# Designing a minibinder against an LprI family lysozyme inhibitor

The binder covers a largely helical surface on a lysozyme inhibitor LprI family protein from Rosenbergiella collisarenosi. Near the target's N-terminus, a helix presents tyrosines, glycines and a cysteine. Helical segments later in the chain add leucines, another tyrosine and acidic side chains.

Target sequence: MSHTDGYLGYLSCTEKVYQHSEHLLSVSLIDYRNKIEALGDRETVKFFNQNQQDWLNYRDSTCRYLSSSAIKGSDAYTHLYQLCILTENYNRIDFLNRPIPIS

Starting minibinder, 74 residues: MDNFFMVIVPALILLLIDNGDAAVKFVKSIPKNLSEPEKRKIRYLIDFLKIYQEEGGDSPEAREVIEELEKRVQ

Folding the sequences together gives this model.
Amino acid sequence: MSHTDGYLGYLSCTEKVYQHSEHLLSVSLIDYRNKIEALGDRETVKFFNQNQQDWLNYRDSTCRYLSSSAIKGSDAYTHLYQLCILTENYNRIDFLNRPIPIS
Amino acid sequence: MDNFFMVIVPALILLLIDNGDAAVKFVKSIPKNLSEPEKRKIRYLIDFLKIYQEEGGDSPEAREVIEELEKRVQ
């Protein structure tokens, strides 16, 4: 593969990893919500839903900020944004895969 | 910000594109006694690299990098 083709492959790979991380996040979220709901504590469910919304706002705000050094619509912008989003997604997936504390 | 995906993963893949033998040498320098959080990150890197292979980045060096990383997550 030529040097230019390798970089284009890397950009395409990043887009696919970003899409995969969105899917994994969705699955992890469903599984985590089922565990929280099984506890039967409506207040815990409420706190988690708020936490999830706050995290989404954080992710989107952070990644818009970090990609703002690139021209919107450019390949550089898309790449930086996708890297940021997939990074935050994997960190959240790790959080969602932790055992729920038993009190 | 987590530097693993923002810095380390891009740097390794770009090194693999530019100098595959250097990428193999770097991965061989990674200790085999990693903690479970570190192994989890290496598994994510392996997944990223396997997708890179499918997207046109397959090479003997890419395969060797993946093989060496797999030894670290056993």

The binder meets this surface with its N-terminal loop and its first and third helices. All structures and outcomes here are predictions from models, and none has been checked by experiment.

## Helix 3 and the two ends of its contact face

The first mutant changes Y to R at position 44, where the binder's tyrosine lies against target Y90 and D94 and hydrogen bonds to D94. It scores above the starting design and becomes the current lead. R44 still rests on Y90 and now forms a salt bridge with D94, which also pairs with binder R40. The charge pairing probably outweighs the lost contact between binder I51 and target V17.

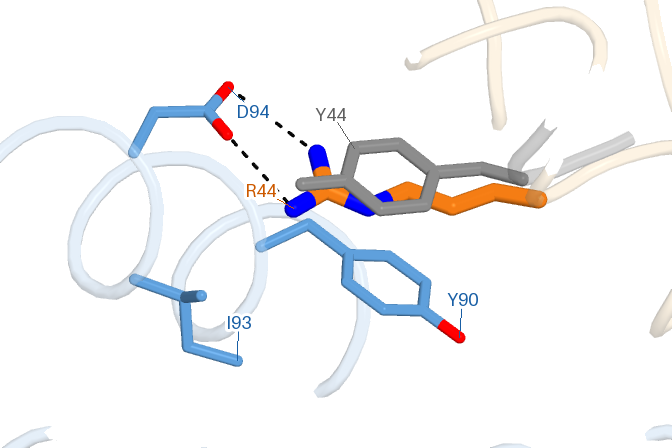
Y to R at position 44 beside target Y90, I93 and D94, with the old side chain gray, the new one orange and target residues blue. Here and below, any dashes link polar atoms that lie close in one sampled model; some don't hold up in repeat predictions, and the text doesn't count them.

Two mutations come together next, R to K at position 44 and E to L at position 55. R44 touches target Y90 and D94, while E55 lies along target G9, S12, C13 and K16, with a hydrogen bond to S12 and a salt bridge to K16. Predicted binding is greatly reduced, and both are dropped. The mutant cannot be placed reliably on the target. Leucine can make neither of the glutamate's polar interactions, and lysine has fewer hydrogen-bonding options than arginine, but their effects cannot be separated.

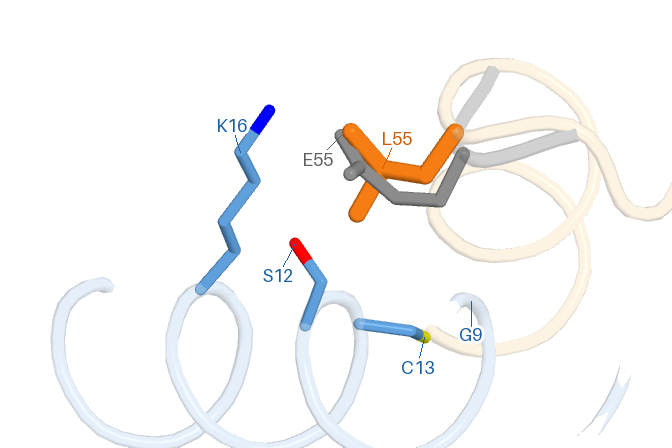
E to L at position 55, overlaid on the earlier design's pose, with target G9, S12, C13 and K16.

## Along the target's N-terminal helix

Binder I17 in helix 1 touches target H3 and G6. Changing I to M at position 17 is predicted to diminish binding, so the current lead stands. The methionine keeps G6 and trades H3 for target Y10, while binder D2 loses target T87. That loss, or the cost of ordering a more flexible side chain, may contribute.

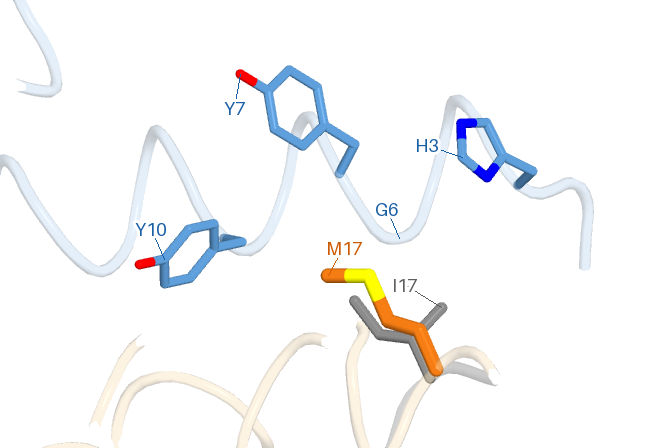
I to M at position 17, with target H3, G6, Y7 and Y10.

F to W at position 48 alters a helix 3 residue that nestles among target Y10, C13, T14 and V17. This mutant scores far below the current lead and is set aside. No dependable bound arrangement emerges, possibly because the larger indole does not fit the space that holds the phenyl ring.

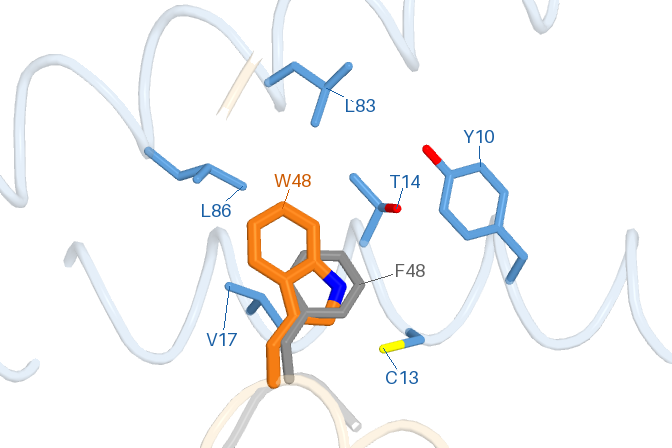
F to W at position 48, with target Y10, C13, T14, V17, L83 and L86.

The next mutant combines I to M at position 17 with E to T at position 55. I17 touches target H3 and G6, and E55 makes its polar contacts with target S12 and K16. The pair is predicted to boost binding, and both mutations enter the current lead. M17 lies against target G6, Y7 and Y10. T55 covers the same residues as the glutamate, but replaces its polar contacts with a hydrogen bond to the backbone of target G9.

Since M17 alone was unfavorable, the threonine appears responsible for the gain, at least alongside M17. Glycine leaves the target's backbone accessible, which may suit a short side chain bearing a hydroxyl.

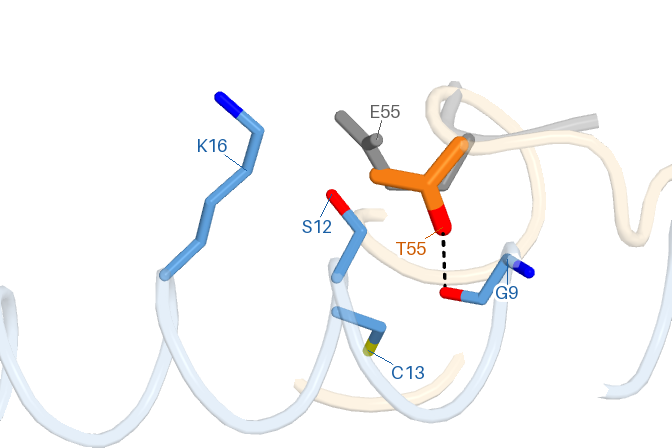
E to T at position 55, with target G9, S12, C13 and K16.

## Around the contact face

A to L at position 62 falls in binder helix 4, where the alanine has no persistent contact with the target. The mutant is superior by the score, and L62 is carried forward. The leucine makes no lasting contact either, and binder M17 loses target Y10. The contacts do not explain the gain, though an effect on the binder's own packing is possible.

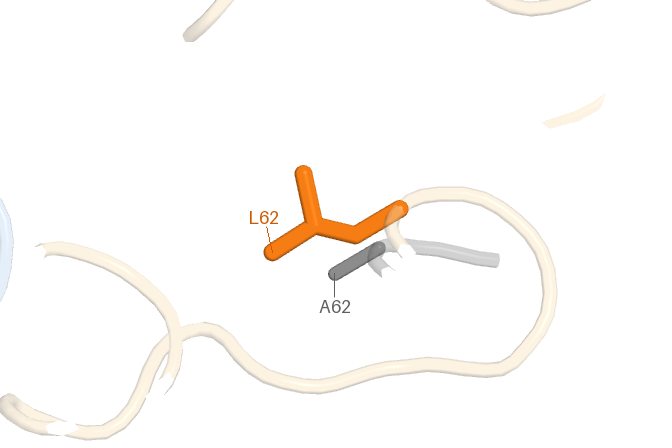
A to L at position 62, with no target residue near enough to draw.

In the loop after helix 1, N to G at position 19 replaces another residue without a steady partner on the target. Predicted binding is essentially unchanged, and N19 stays. The glycine does not engage the target. Contacts appear elsewhere, from binder D2, M6 and V9 to target N91, L66 and Y10 respectively, without a net benefit.

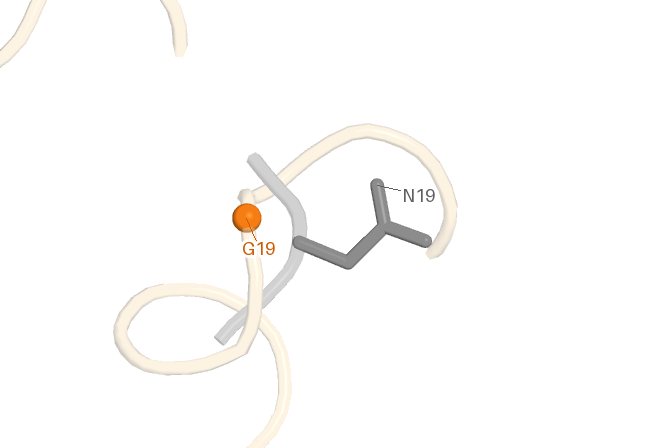
N to G at position 19, with no target residue within drawing distance.

## From target H3 to V17

With F to M at position 48, a flexible side chain replaces the ring held among target Y10, C13, T14 and V17. The mutant is predicted to bind much worse and is not kept. Its position on the target is uncertain. Hydrophobicity alone seems insufficient here, and the flat, rigid shape of phenylalanine may matter.

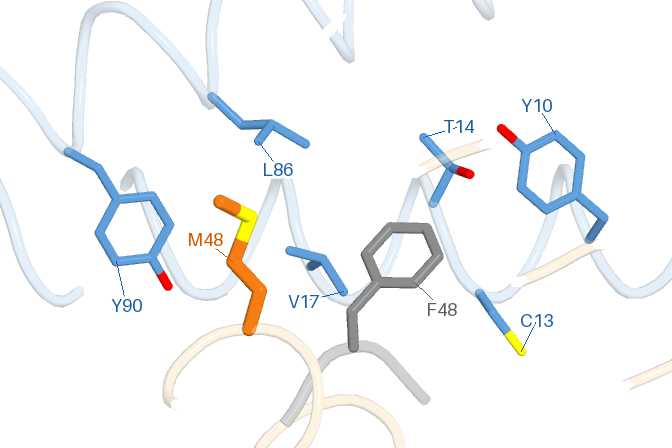
F to M at position 48, with target Y10, C13, T14, V17, L86 and Y90.

At the end of helix 1, D to F at position 18 replaces an aspartate that only grazes target H3. Predicted binding is improved, making this the current lead. F18 packs against H3, and the gained contacts extend along helix 1: binder F5 with target T87, V9 with target Y10, and P10 with target L83. An aromatic ring offers histidine a broad surface, which may help seat the whole helix.

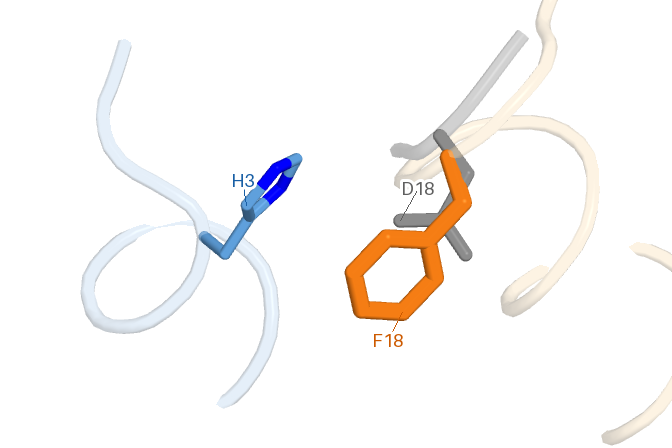
D to F at position 18, with target H3.

F to M at position 48 is now made with F18 present, removing the ring that contacts target Y10, C13, T14 and V17. It scores far below the current lead, and F48 is retained. Again there is no reliable model of the complex, suggesting that the extra packing of helix 1 cannot make up for this ring.

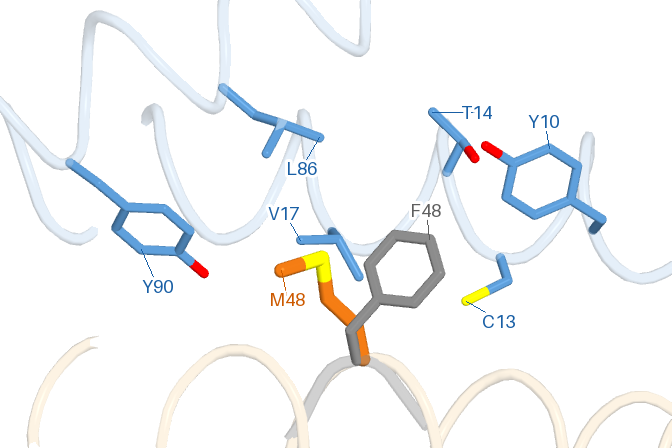
F to M at position 48, overlaid on the earlier design's pose, with target Y10, C13, T14, V17, L86 and Y90.

## Helix 1 and the binder's loops

D to E at position 2 lengthens a loop residue that has a backbone hydrogen bond with target N91. The mutant scores about level with the current lead, which keeps D2. Glutamate preserves both the bond and the charge, so side-chain length seems to matter little.

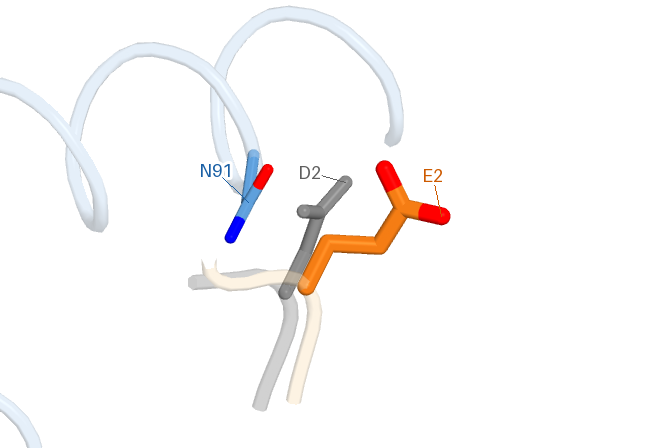
D to E at position 2, with target N91.

Binder I13 rests on target Y10, and I to L at position 13 exchanges it for its isomer. The mutation is predicted to diminish binding sharply and is discarded. L13 still touches Y10, and binder M17 regains it. However, binder V9 loses Y10, and binder Y52 loses its hydrogen bond to the backbone of target G6. Moving the side chain's branch point may disturb how both helices fit around the target tyrosine.

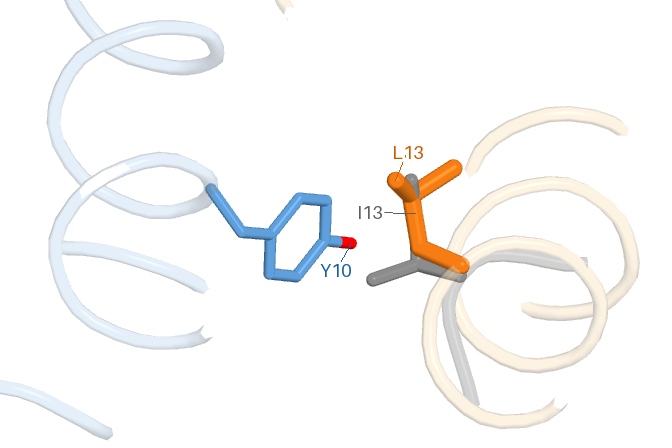
I to L at position 13, with target Y10.

D to G at position 58 removes a loop side chain that just brushes the target's M1. Predicted binding is about the same, and D58 remains. The glycine has no lasting contact, so the original one probably contributes little.

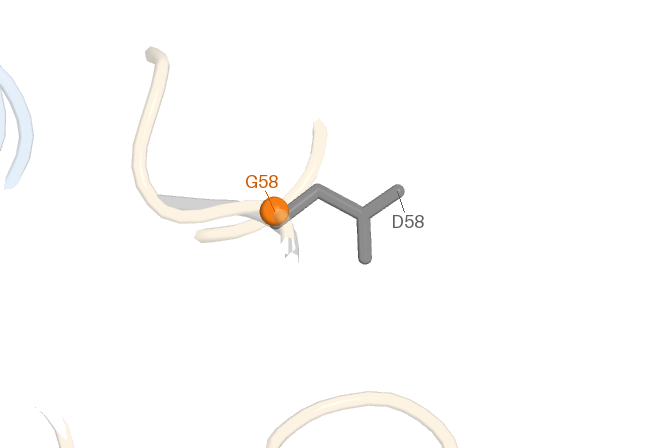
D to G at position 58, with no target residue close enough to show.

Another mutant pairs D to E at position 2 with M to Q at position 17. D2 has its backbone hydrogen bond with target N91, while M17 has one with target H3 and lies against target G6 and Y7. The pair is inferior by the score, and neither is adopted. E2 keeps its bond. Q17 hydrogen bonds to the G6 backbone but gives up the methionine's contacts, binder Y52 loses its own bond to G6, and binder M1 loses target E88. Because E2 alone was neutral, the likely cause is glutamine, which may be too polar for this patch.

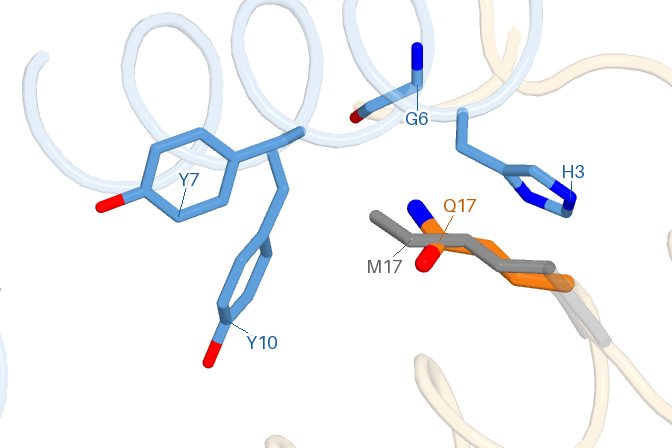
M to Q at position 17, with target H3, G6, Y7 and Y10.

The binder's first residue lies against target L66 and E88. With M to E at position 1, the design is predicted to bind worse, so methionine stays. The glutamate only skims target N91. A carboxylate is presumably a poor partner for leucine and may be repelled by E88.

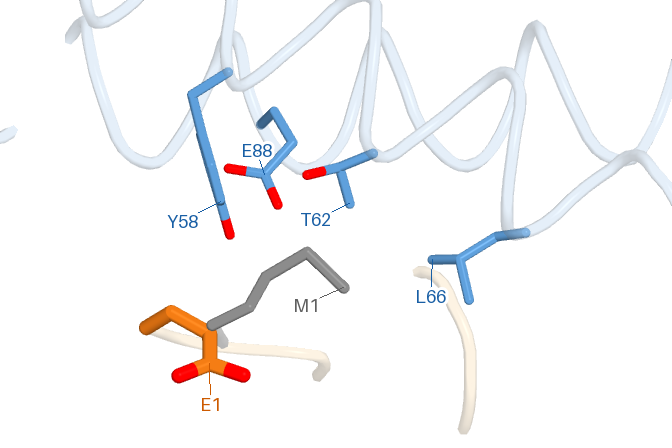
M to E at position 1, with target Y58, T62, L66 and E88.

## The middle of helix 3

R to Y at position 44 puts the starting residue in place of the arginine that touches target Y90 and pairs with target D94. Predicted binding is greatly reduced, and R44 is kept. The tyrosine touches both residues, with a hydrogen bond in place of the salt bridge, while binder V9 and P10 lose target Y10 and L83. Both directions of this exchange point to a preference for positive charge beside D94.

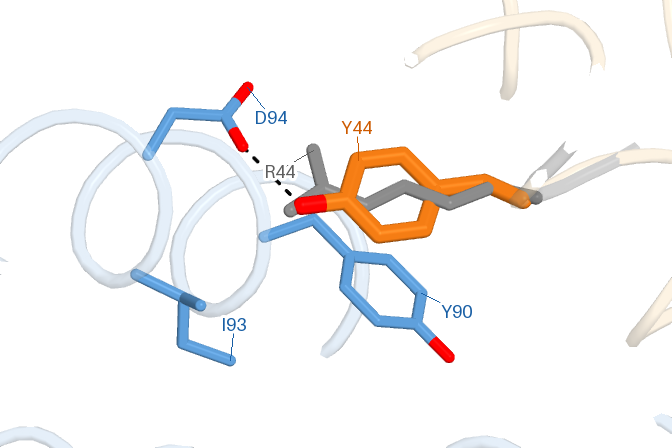
R to Y at position 44, with target Y90, I93 and D94.

F to L at position 48 substitutes a smaller, branched side chain for the ring among target Y10, C13, T14 and V17. The mutant is far inferior by the score, leaving the current lead in place. Its contacts cannot be assigned with confidence. Leucine probably fails to fill the site as phenylalanine does.

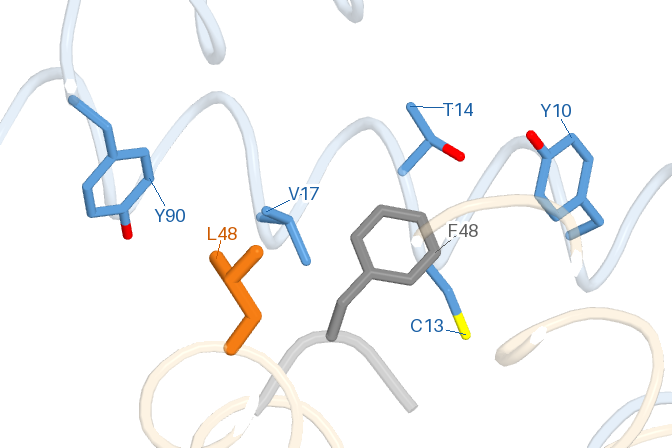
F to L at position 48, with target Y10, C13, T14, V17 and Y90.

## The whole interface

The best design is the lead established by D to F at position 18. It carries M17, F18, R44, T55 and L62, scores far above the start, and has a confidently predicted interface.

Final sequence: MDNFFMVIVPALILLLMFNGDAAVKFVKSIPKNLSEPEKRKIRRLIDFLKIYQETGGDSPELREVIEELEKRVQ

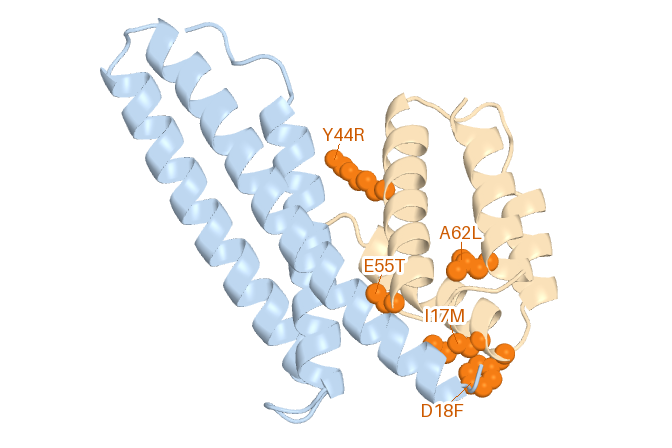
The final complex, with the target pale blue, the binder pale orange and side chains that differ from the start as orange spheres.

The predictions favor a closely fitted hydrophobic center around target Y10. Binder position 48 calls for phenylalanine, since tryptophan, methionine and leucine all score far lower, and position 13 strongly prefers isoleucine to leucine. Nearby, binder Y52 hydrogen bonds to the backbone of target G6, and binder F5 covers target L86, T87 and Y90, though neither was varied.

Around this center, the models favor arginine at position 44, joining binder R40 at target D94, and phenylalanine at position 18 against target H3. Threonine at position 55, reaching the backbone of target G9, is favored together with methionine at position 17. Methionine at position 1 suits target L66, and leucine at position 62 helps without a steady contact. The substitutions tried at positions 2, 19 and 58 make little difference. The predictions argue against reshaping the central side chains, returning tyrosine to position 44, or placing glutamate at position 1 or glutamine at position 17.